The target was a methyl-accepting chemotaxis protein from Pseudomonadota, possibly a single domain of it.

Target sequence: MLKLRQQAENARSAVHASESTEQLSIQGSSVLEQATTEINRVAGSVETSSGILSKLGDSSDQIGSIVNTISDIADQTNLLALNAAIEAARAGEMGRGFAVVADEVRKLAERTSQSTGEISGIVKSIQDDSRSAIEAMRQMQELAGNSLQLADQARDAIQEIRSGARDVVQVVKEVSELLQQS

Starting minibinder: MDFKKKIKKNIKKNKKWEFLLKKADDALSEIGALTDEQNKELKKIADNIKEYIENNKKLAKIL

Backbone model:
Amino acid sequence: MLKLRQQAENARSAVHASESTEQLSIQGSSVLEQATTEINRVAGSVETSSGILSKLGDSSDQIGSIVNTISDIADQTNLLALNAAIEAARAGEMGRGFAVVADEVRKLAERTSQSTGEISGIVKSIQDDSRSAIEAMRQMQELAGNSLQLADQARDAIQEIRSGARDVVQVVKEVSELLQQS
Amino acid sequence: MDFKKKIKKNIKKNKKWEFLLKKADDALSEIGALTDEQNKELKKIADNIKEYIENNKKLAKIL
């Protein structure tokens, strides 16, 4: 009498627990699906950002080339001004006005060369930062992929939980039917 | 039909699920894909599975 009542209560408890677990499994699947959607959005943003950073790198390379050309022009201008200053000195008093202009052109070329040097440093920093950001994006893509795989494995396991919950209910039903037939 | 074998199989499935859910929760939390509310919900589900495993162990003993 006591053992039969205990067995019936254990069976009833197992059915209730199975029904509760199946309902919670549906909720768990929904949470994991929502998380998967967010991870896919992160992956899309990473891909877009990598493209923007690649274009930034390309533009910085182009600016670097232009700055090199301006630096060469400044160096040539400095040399021309030096030559003009030499010829002005050779002309003596007649060349004094020419010498002042030549010296001002030399100073302008030197300032231009200094400015291009500073720009070249900034361009190098932009190039380095762009490369570092692209590597960070690659690492985020790897982390997103790993998280998607774990979420997918957990979602597949939820299907097994639902199947197992139904099996428990069916076992209790079949045992009950066998007891009635005897 | 081996009812006890079916229940023991279900216990194994739920133990594997509990492990995977905890790993998934940790990974998803780290990447920031879960809200605090969603994290609490997954932990509640993990606690339910632990209790369900114990219920299934009791059922297997009487079969």
């Amino acid at each position: 009498m006591l053992k039969l009542r205990q067995q019936a209560e254990n069976a009833r408890s197992a059915v209730h627990a199975s029904e509760s677990t199946e309902q919670l499994s549906i909720q768990g699947s929904s949470v994991l699906e929502q998380a998967t959607t967010e991870i896919n959005r992160v992956a899309g943003s990473v891909e877009t950002s990598s493209g923007i950073l690649s274009k930034l790198g390309d533009s910085s390379d182009q600016i670097g080339s232009i700055v090199n050309t301006i630096s060469d022009i400044a160096d040539q201008t400095n040399l021309l001004a030096l030559n003009a200053a030499i010829e002005a000195a050779r002309a003596g008093e007649m060349g004094r006005g020419f010498a002042v202009v030549a010296d001002e052109v030399r100073k302008l070329a030197e300032r231009t060369s200094q400015s291009t040097g500073e720009i070249s440093g900034i361009v190098k920093s932009i190039q380095d930062d762009s490369r570092s950001a692209i590597e960070a994006m690659r690492q985020m893509q790897e982390l997103a992929g790993n998280s998607l795989q774990l979420a997918d494995q957990a979602r597949d396991a939820i299907q097994e939980i639902r199947s197992g919950a139904r099996d428990v209910v069916q076992v209790v039903k079949e045992v009950s039917e066998l007891l009635q037939q005897s | 039909m081996d009812f006890k074998k079916k229940i023991k199989k279900n216990i194994k499935k739920n133990k594997k699920w509990e492990f995977l859910l905890k790993k998934a929760d940790d990974a998803l939390s780290e990447i920031g894909a879960l809200t605090d509310e969603q994290n609490k919900e997954l932990k509640k589900i993990a606690d339910n599975i632990k209790e369900y495993i114990e219920n299934n162990k009791k059922l297997a003993k009487i079969l």

All structures and changes in binding described here were predicted by computation, not measured.

## Variant 1: K23→W + A24→G + E41→D

This variant ranked far worse than the starting sequence, and no reliable bound structure emerged. In the binder's first helix, A24 had rested against target L150 and K23 had grazed it, while E41 in the second helix had only brushed target Q27 and V31. Glycine removes a methyl group and tends to destabilize helices, but its effect could not be separated from the other two.

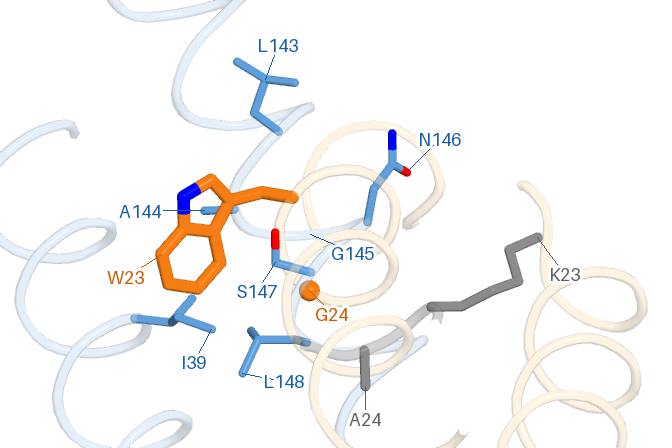
K23→W and A24→G overlaid on the earlier pose near target L143, A144 and S147, with old side chains gray, new ones orange and target residues blue. In every panel, a dashed line is a polar contact in that particular model; the description keeps to bonds found in a majority of the models.

## Variant 2: F3→P + W17→A + Y52→M

Predicted affinity rose, and this variant became the parent sequence. In the first helix, F3 had covered target V171, E174, V175 and L178, whereas proline reached only V171. Alanine at binder position 17 kept tryptophan's contacts with target A157 and I161 but gave up A154 and I158. In the second helix, M52 lost tyrosine's hydrogen bond to target S18, stayed against target A17, S18 and T21, and added I161.

Binder L21 and I49 also gained contact with target I158 and I161, respectively, and binder N10 formed a hydrogen bond to the backbone of target G164. Smaller side chains may have let the helices settle more closely, though no single substitution could be credited.

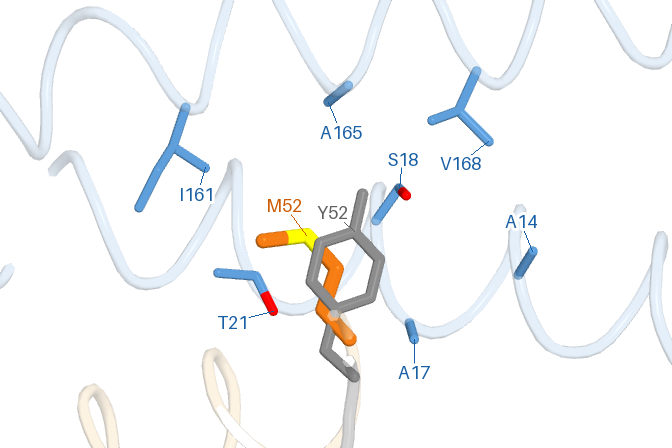
Y52→M beside target A17, S18, T21 and I161.

## Variant 3: L28→H + I31→T + E41→Y

The result was a far poorer predicted binder, with no dependable placement on the target. Near the end of the binder's first helix, L28 had lain against target A35 and I39, and I31 against target L143 and A144. More polar residues probably suited this hydrophobic patch badly, although the bulky tyrosine replacing E41 beside target V31 could also have contributed.

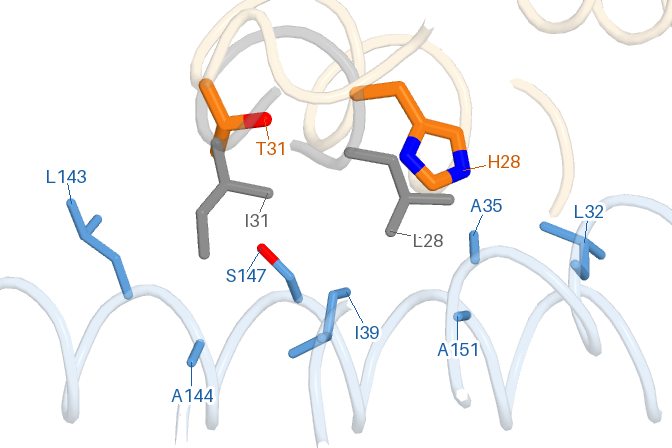
L28→H and I31→T overlaid on the earlier pose, near target A35, I39, L143 and A144.

## Variant 4: I49→T

Predicted affinity fell sharply. Threonine in the second helix still touched target I161, as isoleucine had, but contacts shifted elsewhere: binder L20 left target Q153 and A154, while binder L28 gained target A151. A smaller side chain bearing a hydroxyl was probably a poorer partner for the hydrocarbon of I161.

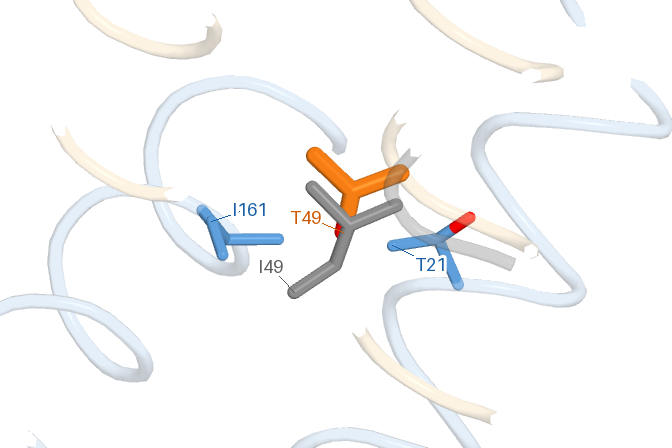
I49→T with target T21 and I161.

## Variant 5: N48→L

The leucine variant ranked far below the parent sequence, and its binding mode was uncertain. N48, in the binder's second helix, had made a hydrogen bond to target S20, a backbone hydrogen bond with target T21 and contact with target L24. Leucine is similar in size but lacks the amide, which suggested that polar groups mattered here.

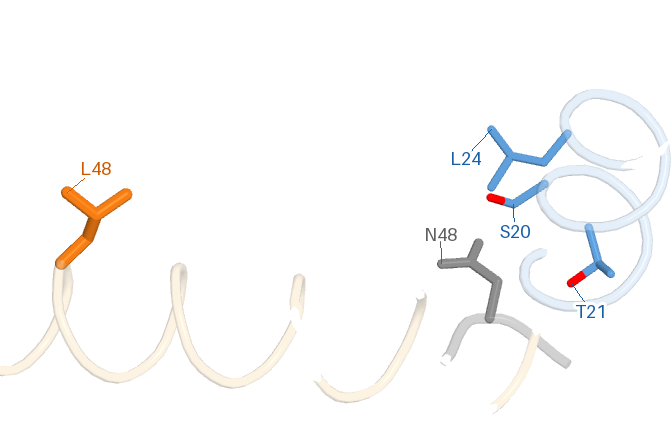
N48→L overlaid on the earlier pose, beside target S20, T21 and L24.

## Variant 6: L42→A

Shortening this side chain gave a far poorer predicted binder that could not be placed with confidence. L42 had extended from the binder's second helix to target V31. Alanine was probably too short to cover that hydrophobic surface.

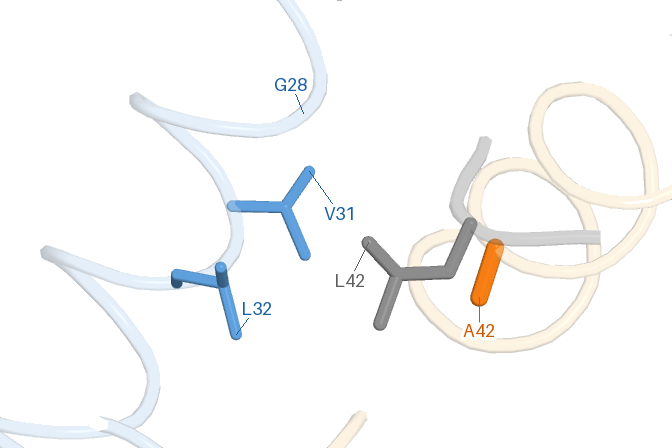
L42→A near target G28, V31 and L32.

## Variant 7: K23→Y

Predicted affinity dropped steeply. Tyrosine kept lysine's contact with target L150, but binder P3, L21 and A27 lost touch with target V171, I158 and S147, respectively. A rigid ring may have displaced the first helix where flexible lysine had fitted, a reading consistent with the tryptophan in variant 1.

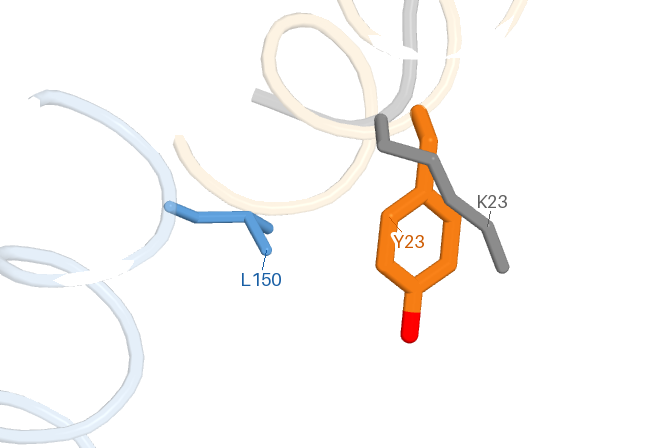
K23→Y against target L150.

## Variant 8: L42→Q

This variant ranked far worse, and the modelling yielded no trustworthy complex. Glutamine has the length that alanine lacked, but it would bring a polar amide to target V31. The two substitutions together suggested that binder position 42 needed both reach and hydrophobicity.

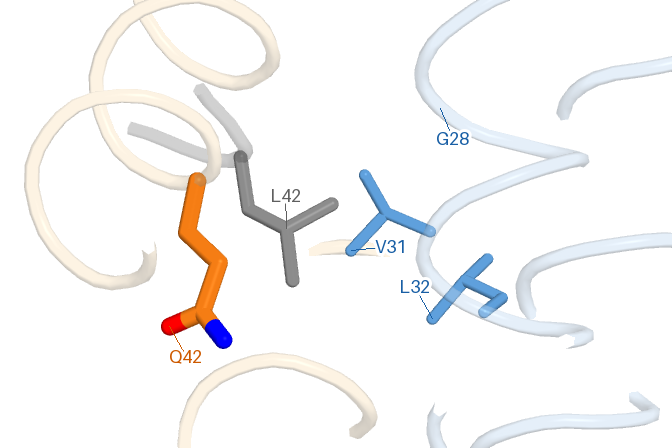
L42→Q overlaid on the earlier pose, near target G28, V31 and L32.

## Variant 9: L20→Q

Glutamine here made a much poorer predicted binder. L20, in the first helix, had sat against target Q153 and A154, whereas Q20 touched target A157 instead. The contacts of binder P3, L21 and A27 lost in variant 7 disappeared again. Leucine's nonpolar surface may have helped keep this helix seated.

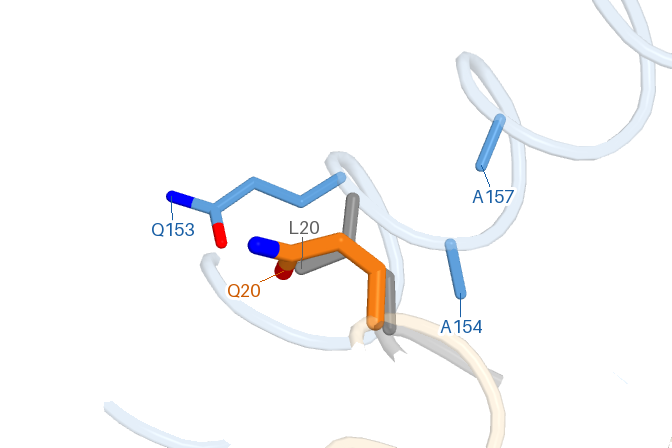
L20→Q with target Q153, A154 and A157.

## Variant 10: A33→Q + I45→W + K58→W

There was a large fall in predicted affinity, with no well-defined bound arrangement. Binder A33, in the loop between the helices, had touched target I39, while I45 and K58 in the second helix had met target L24 and N10, respectively. All three replacements were larger, so crowding was plausible, but its source could not be identified.

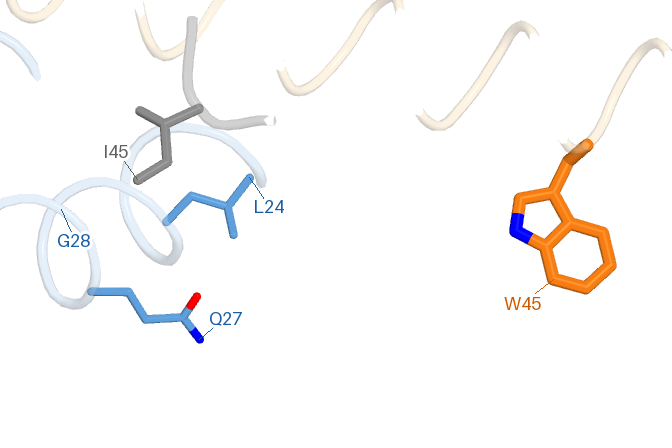
I45→W overlaid on the earlier pose, near target L24, Q27 and G28.

## Variant 11: A17→M

The variant ranked far behind the parent sequence and had no convincing position on the target. Binder A17 had fitted against target A157 and I161. The starting design had accommodated tryptophan here, so large residues were not excluded outright. Once binder L21, I49 and M52 had closed in on target I158 and I161, however, there may have been little room for methionine.

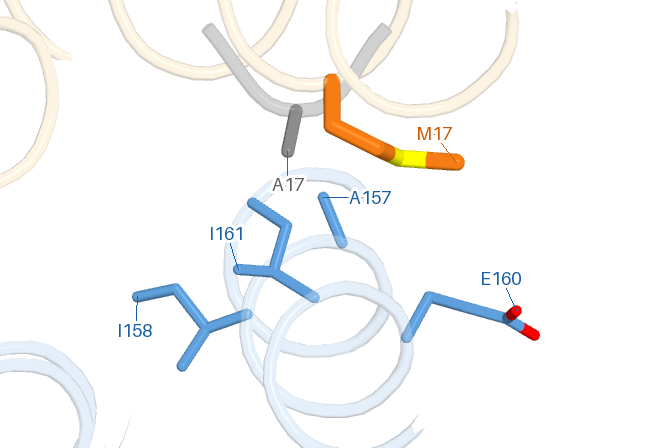
A17→M beside target A157, I158, E160 and I161.

## Variant 12: L34→F + N48→K + K58→Q

Predicted affinity fell a long way, and the complex was too uncertain to read new contacts from. Binder L34, in the loop, had only skimmed target V31 and A35, and binder K58 had touched target N10. Lysine at position 48 replaced the short amide bonded to target S20 with a long, charged side chain. That change was a plausible cause, given variant 5, but was not tested alone.

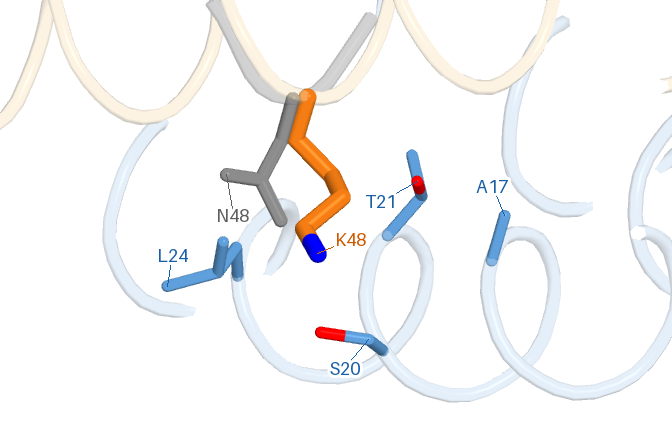
N48→K near target S20, T21 and L24.

## Variant 13: N48→H + N56→H + I62→L

These second-helix substitutions gave a poorer predicted binder. H48 stayed against target L24 but lost the hydrogen bonds with target S20 and T21. H56 turned asparagine's marginal contacts into firmer ones with target A14 and V168, plus a hydrogen bond to target S18. L62 touched target Q7 as isoleucine had.

Binder N55 also lost its hydrogen bond to the backbone of target S13, and binder K58 left target N10. The losses at position 48 may have outweighed the gains at 56, though the effects were not isolated.

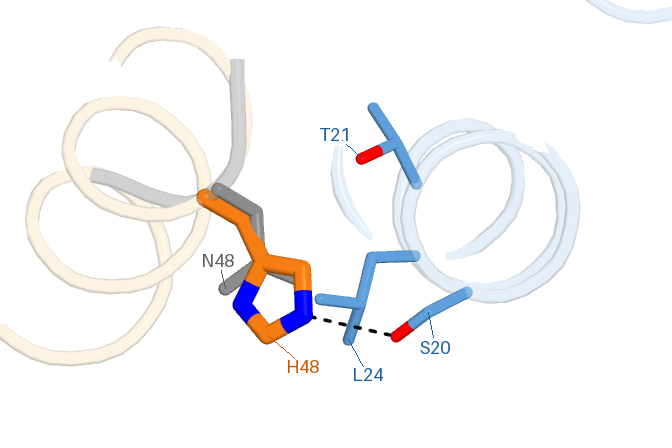
N48→H with target S20, T21 and L24.

## Variant 14: I62→S

The serine variant ranked better and became the parent sequence. Near the binder's C terminus, isoleucine had simply leaned on target Q7. Serine kept that contact and added a backbone hydrogen bond with Q7 and a hydrogen bond to target N10. A small polar residue probably suited these two amides better than a hydrocarbon did.

The N55 and K58 interactions lost in variant 13 were lost here too, as was the contact of binder P3 with target V171, so none appeared essential.

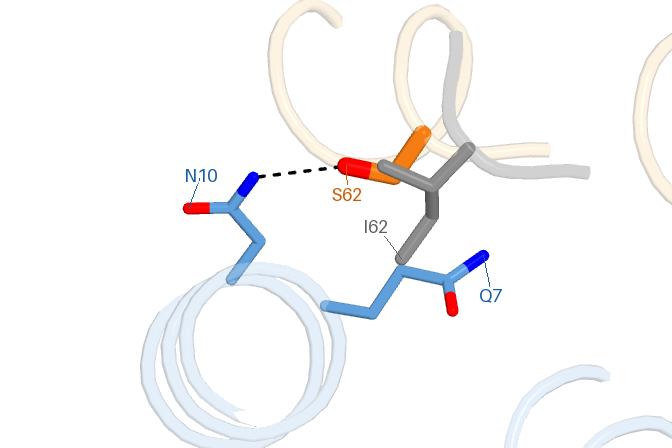
I62→S with target Q7 and N10.

## Variant 15: L21→I + A24→P + L42→M

This combination was a far poorer predicted binder, with no credible docked structure. Binder L21 had contacted target I158, binder A24 target L150, and binder L42 target V31 and L32. Proline within a helix breaks backbone hydrogen bonding, making A24→P the likeliest cause, although the two conservative substitutions could not be cleared.

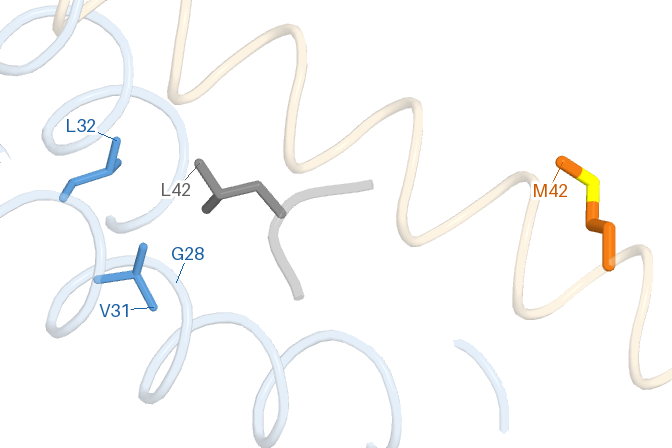
L42→M overlaid on the earlier pose, near target G28, V31 and L32.

## What the predictions favored

The best design was variant 14, carrying F3→P + W17→A + Y52→M + I62→S. It ranked far better than the starting sequence, and its interface was predicted with confidence.

Final sequence: MDPKKKIKKNIKKNKKAEFLLKKADDALSEIGALTDEQNKELKKIADNIKEMIENNKKLAKSL

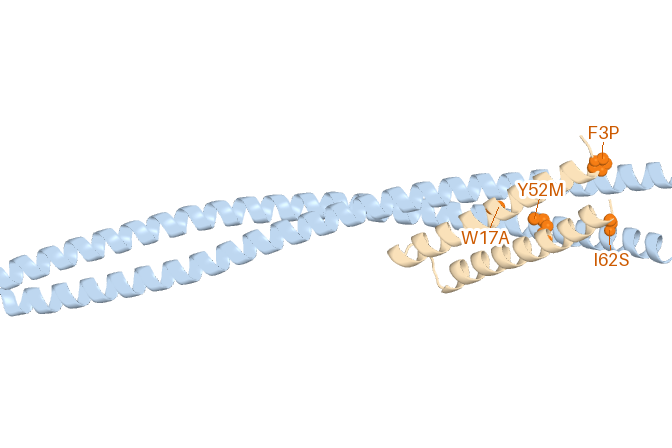
The final complex, with the target pale blue, the binder pale orange and side chains that differ from the start as orange spheres.

The predictions favored two binder helices presenting closely fitted, mostly aliphatic side chains to the target's helices. Single substitutions supported binder L20 against target Q153 and A154, L42 against target V31 and L32, and I49 against target I161. Binder A17 was preferred to methionine beside target A157 and I161, and K23 to tyrosine beside target L150. Binder M52, A24, L28, I31 and I45 also lined the interface, but were only ever changed in combination.

Small polar residues were favored where the target offered hydrogen bonds: binder N48 near target S20 and T21, and binder S62 at target Q7 and N10. The predictions argued against shortening or adding polarity to the leucine and isoleucine contacts at binder positions 20, 42 and 49, adding bulk at 17 or 23, and replacing the amide at 48. Less directly, they disfavored glycine or proline within the first helix at position 24.